The target is a Single Cache domain-containing protein.

Target sequence: MSFGAASALAANDNCTAAKKFAVCNDDVVKERVDWACALVEKKGKDALPEINSMRYECCGEPDYVWINDLQPKMVMHPIQPNLDGKDLADKKDPKGKPLFVAFVEAVTKTPSGDWVDYMWQKYGESDATPKKSWVKKCKVGKTKENWVVGSGTWK

Starting minibinder: QAAYGGPMTAAGLRQFYEERIAIMEEDLRQALADPSSSESEIENNRRTLEQLQRDYRAWLARQ

Every structure and binding outcome described here is computed rather than measured.

Q: How is binding affected by changing the starting binder with Q1W, G6H and F16M?

A: Very negatively, the predictions say. Originally, Gln1 rests on the target's Trp35 and Leu39, Gly6 grazes its Glu50, and Phe16, in the binder's first helix, covers target Leu48, Pro49, Asn52 and Met76. Methionine may cover that largely nonpolar patch less well than a ring, but the variant cannot be placed reliably. The starting design remains the template for further changes.

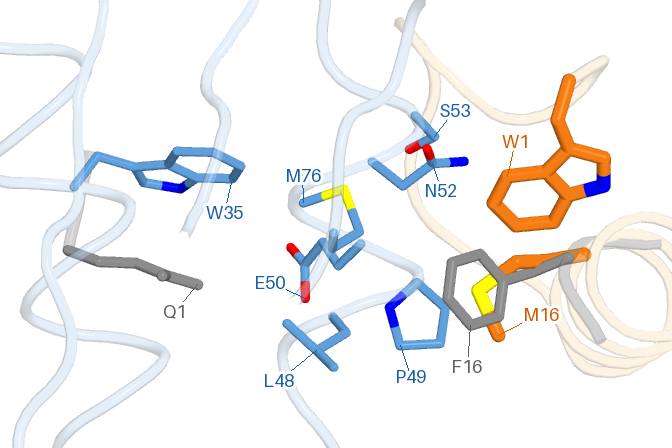
F16M and Q1W overlaid on the earlier pose near target Trp35, Pro49 and Met76, with old side chains gray, new ones orange and target residues blue. The close-ups each come from a single predicted structure, whose polar contacts are dashed; the discussion ignores those that don't recur across predictions.

Q: Do M8F and F16Y damage binding?

A: They do; predicted binding suffers. The binder's loop residue Met8 lies against target Pro49, Glu50 and Ser53, where a rigid ring might fit poorly. No dependable pose emerges to test this, and neither change is kept.

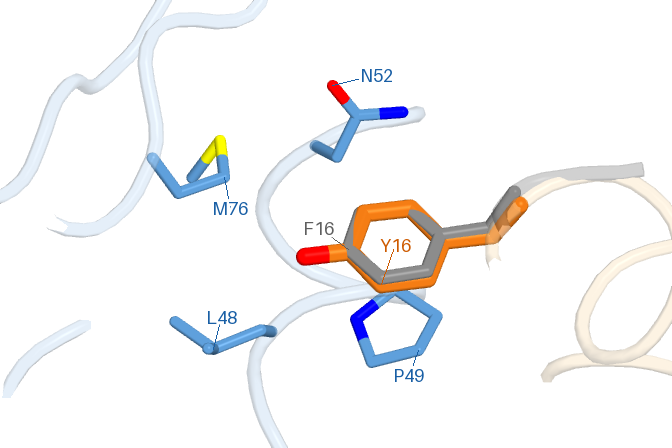
F16Y beside target Leu48, Pro49, Asn52 and Met76.

Q: Is the F16Y, M24Y variant worth pursuing?

A: Yes, it is predicted to bind far better and becomes the template. In the first helix, Met24 only brushes target Asp84, whereas Tyr24 packs against it and adds a hydrogen bond, as suits a hydroxyl near a carboxylate. Tyr16 keeps target Pro49 and Asn52 but leaves Leu48 and Met76. The new bond plausibly helps, though neither change is tested alone.

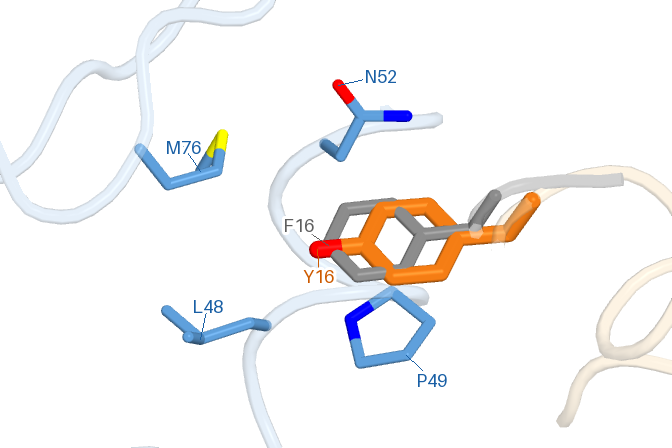
F16Y with target Leu48, Pro49, Asn52 and Met76.

Q: How is binding affected by N44D and T48S?

A: Predicted binding falls sharply, so the template stands. In the binder's second helix, Asn44 hydrogen-bonds to the backbone of target Gly85, which Thr48 also leans on. Neither replacement keeps steady contact, perhaps because aspartate lacks the amide's hydrogen-bond donor and serine lacks threonine's methyl.

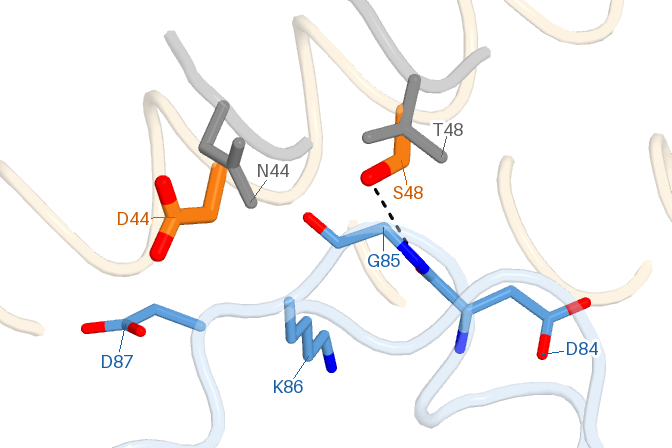
N44D and T48S near target Asp84, Gly85 and Lys86.

Q: Do D27M and R62T damage binding?

A: They do; modelled binding suffers badly, and both are dropped. Methionine cannot keep the salt bridge from first-helix Asp27 to target Lys86, while second-helix Arg62 only grazes target Asp46 in this template. Without a reliable pose, the cause stays uncertain.

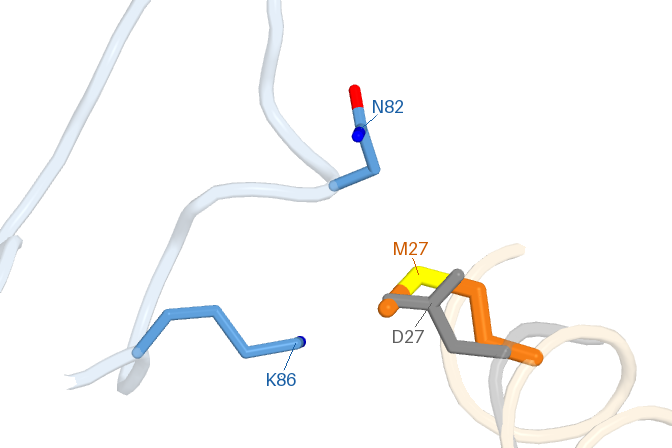
D27M overlaid on the earlier pose beside target Asn82 and Lys86.

Q: Is the A2L, L13T variant worth pursuing?

A: Yes, expected binding is far stronger, making this the template. Where Ala2 skims target Trp35, Leu2 packs against target Glu57 and bonds to it backbone to backbone. Binder Tyr4 trades target Arg32 and Trp35 for packing and a backbone bond with Arg55. First-helix Thr13 touches target Pro49 as leucine does, so the rearranged N-terminal loop may explain the gain.

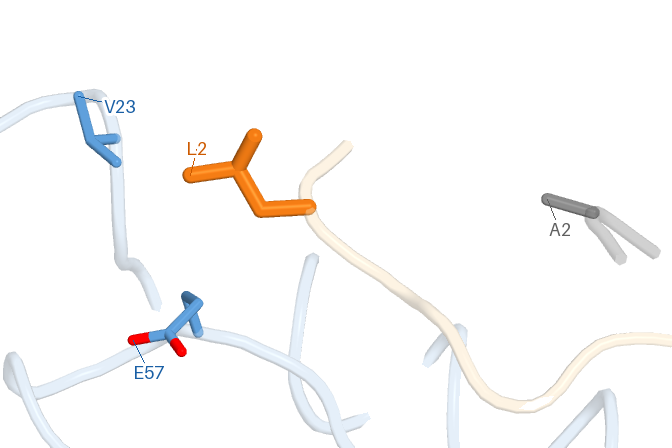
A2L near target Val23 and Glu57, with the old binder overlaid on the new pose.

Q: How is binding affected by A3R, I23V and D27N?

A: Very negatively in the model; none is kept. Ala3 sits against target Arg32, but Arg3 hardly reaches it, possibly through charge repulsion. First-helix Val23 retains target Pro81 and adds Asn82, while neutral Asn27 loses the Lys86 bridge. The binder's Tyr24 and Asn44 also lose their hydrogen bonds.

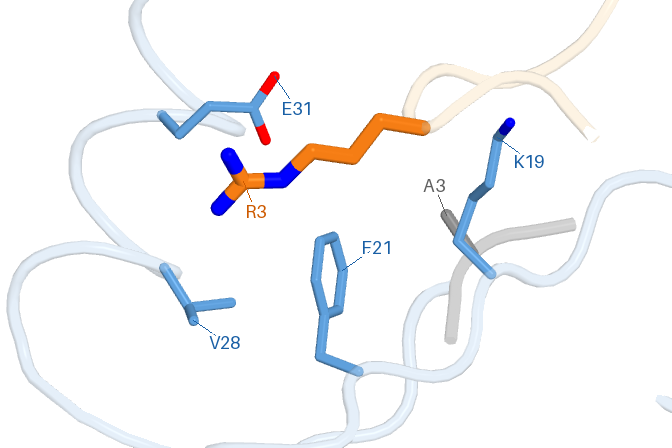
A3R near target Val28 and Glu31, with the old binder overlaid on the new pose.

Q: Do A3R and D27N damage binding when Ile23 stays?

A: They do; predicted binding again drops steeply, so the loss does not require I23V. The binder shifts: Arg3 leaves target Arg32, Asn27 bonds to target Asn82 instead of bridging to Lys86, and the backbone bonds from binder Leu2 and Tyr4 vanish. The template stands.

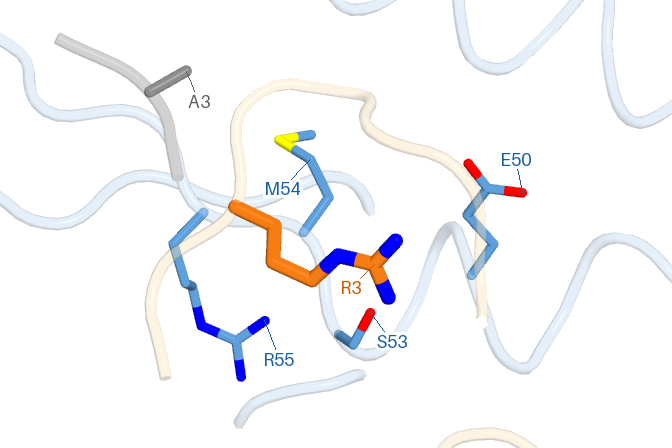
A3R near target Met54 and Arg55, with the old binder overlaid on the new pose.

Q: Is the Y4F, R20S, Q51D variant worth pursuing?

A: No, it is computed to bind far worse, with no trustworthy pose. First-helix Arg20 hydrogen-bonds to target Asn52 and the His77 backbone and forms a salt bridge with Asp84, a network that short, neutral serine is unlikely to span. Phe4 also lacks the hydroxyl of Tyr4, which bonds to target Glu57. Second-helix Gln51 merely skims target Lys45.

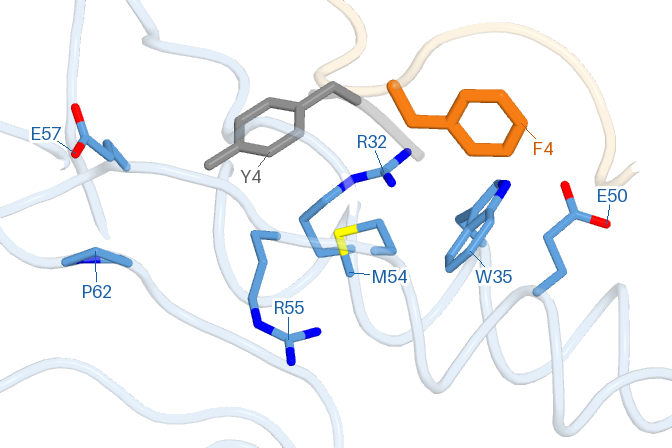
Y4F among target Arg32, Trp35, Arg55 and Glu57.

Q: How is binding affected by R20P and D55S?

A: Expected binding is far weaker, and both are discarded. Proline removes Arg20's bonding groups and tends to break helices, while serine forfeits the salt bridge from second-helix Asp55 to target Lys45. Either could explain why no clear pose appears.

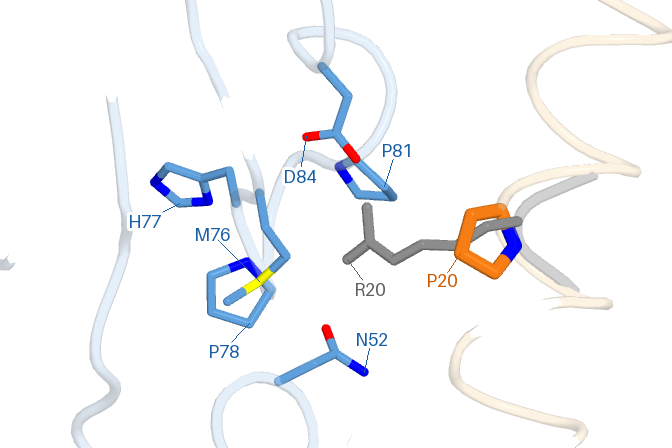
R20P overlaid on the earlier pose near target Asn52, His77 and Asp84.

Q: Do A3I and Y4G damage binding?

A: They don't; predicted binding is about level, and the template stays. Ile3 loses target Arg32, Gly4 gives up target Arg55 and Glu57 and just brushes Met54, and binder Leu2 releases Glu57. The contacts do not explain this tolerance; those loop interactions may contribute little.

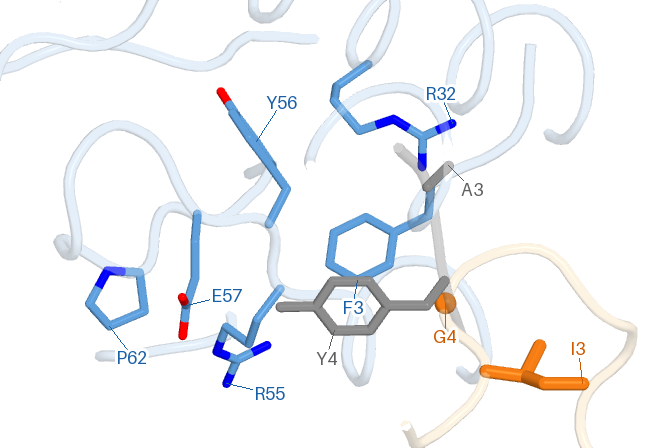
A3I and Y4G near target Arg32, Arg55 and Glu57.

Q: Is the R20Y, Q51I, D55L variant worth pursuing?

A: No, modelled binding is much worse and the pose is unresolved. Uncharged side chains cannot reproduce the bridges from Arg20 and Asp55 to target Asp84 and Lys45. Isoleucine and leucine probably also make poor neighbours for that lysine's charge.

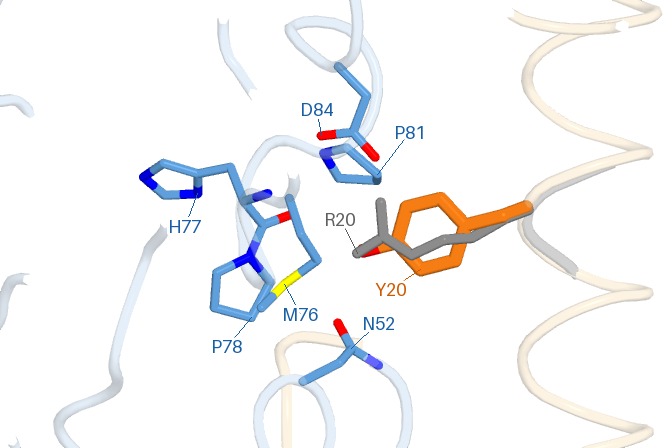
R20Y overlaid on the earlier pose near target Asn52, His77 and Asp84.

Q: How is binding affected by P7N and R20Q?

A: Very negatively, by prediction, with no settled pose; neither is kept. Loop residue Pro7 scarcely meets target Glu50, so suspicion falls on losing Arg20. Glutamine can hydrogen-bond, but it is shorter and offers target Asp84 no positive charge.

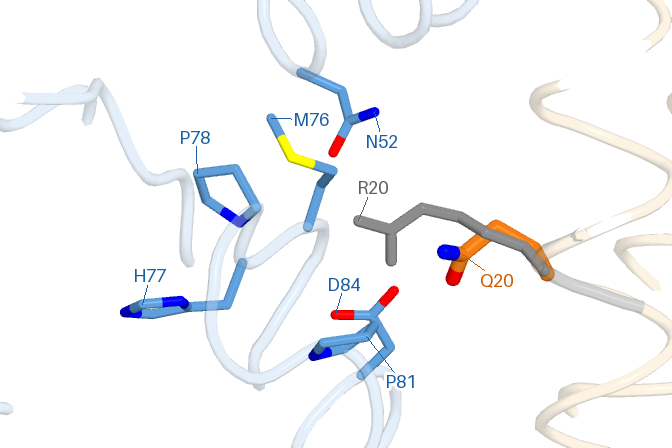
R20Q overlaid on the earlier pose near target Asn52, His77 and Asp84.

Q: Do G6E, P7E and M8L damage binding?

A: They don't; predicted binding improves, and all three enter the template. Leu8 covers target Pro49 and Glu50 as Met8 does, and both glutamates only skim Glu50, so local contacts explain little. The benefit may come from the loop resettling: Gln1 meets target Arg55, and Leu2 moves from target Glu57 to Glu50, gaining a backbone bond with Ser53.

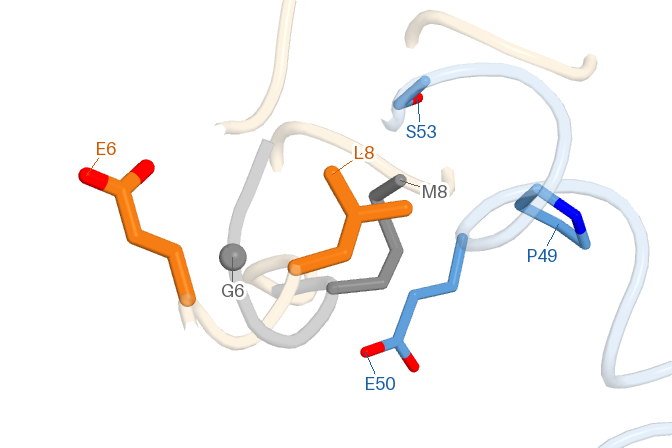
M8L and G6E beside target Pro49, Glu50 and Ser53.

Q: Is the T9S, D27N, Q51D variant worth pursuing?

A: No, it is expected to bind worse. Asn27 loses the bridge to target Lys86, Asp51 loses a glancing contact with target Lys45, and binder Asn44 no longer bonds to target Gly85. Loop position 9 makes no steady contact either way. No single change can be blamed.

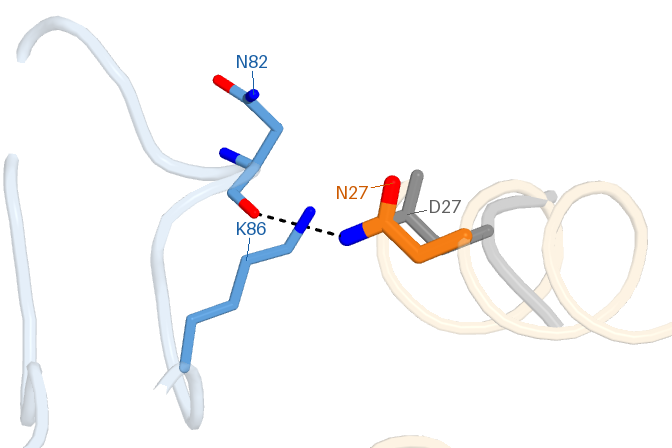
D27N beside target Asn82 and Lys86.

Q: How is binding affected by D27N and R54E?

A: It isn't, really, in the model, so the template stays. Asn27 swaps the bridge to target Lys86 for a hydrogen bond to the Asn82 backbone, while second-helix position 54 has no steady contact before or after. The bridge therefore seems replaceable, at least alongside R54E.

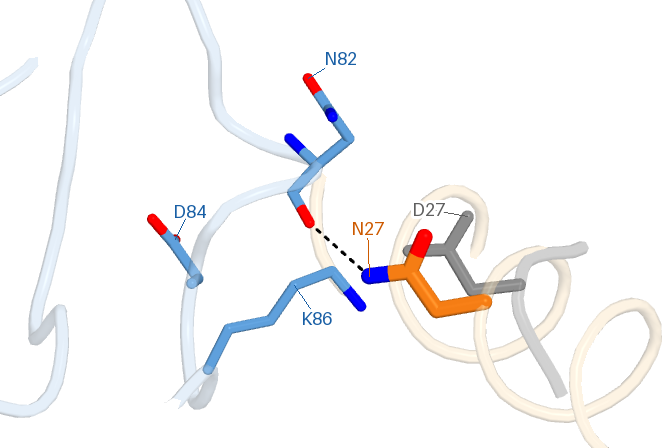
D27N near target Asn82, Asp84 and Lys86.

Q: Do Y4P and D27N damage binding?

A: They do; computed binding suffers, and neither is kept. In this template Tyr4 spreads across target Glu31, Arg32, Trp35 and Met54, whereas the smaller Pro4 reaches only Arg32 and Tyr56. Asn27 loses target Lys86 and merely grazes Asn82. Either loss could matter.

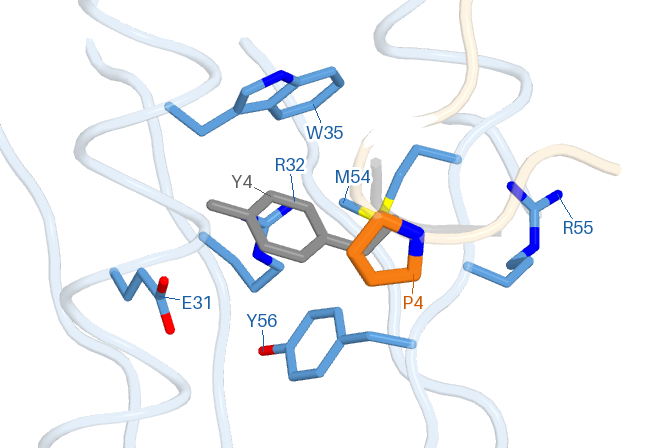
Y4P among target Glu31, Arg32, Trp35, Met54 and Tyr56.

The best design overall carries A2L, G6E, P7E, M8L, L13T, F16Y and M24Y, and is predicted to bind far better than the start.

Final sequence: QLAYGEELTAAGTRQYYEERIAIYEEDLRQALADPSSSESEIENNRRTLEQLQRDYRAWLARQ

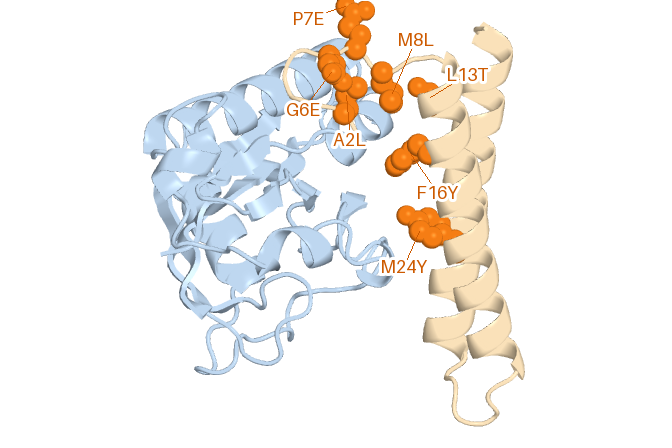
The final complex, with the target pale blue, the binder pale orange and side chains that differ from the start as orange spheres.

The predictions favor a binder with arginine at position 20, linking target Asn52, His77 and Asp84. Every variant replacing it fares far worse, though always alongside other changes. Around it, they favor Tyr24 bonding to target Asp84, an aromatic ring at 16 over target Leu48 and Pro49, and an aliphatic side chain at 8 against Pro49. In the second helix, they favor keeping Asn44 and Thr48 near target Gly85, and an acid at 55 facing target Lys45.

Aspartate at 27, opposite target Lys86, is the safer choice, although asparagine is tolerated in one pairing. The binder's N-terminal loop does well with Leu2, but its contacts vary between models and appear less essential. The predictions argue against arginine at 3 combined with Asn27, and against stripping the charges from positions 20 and 55.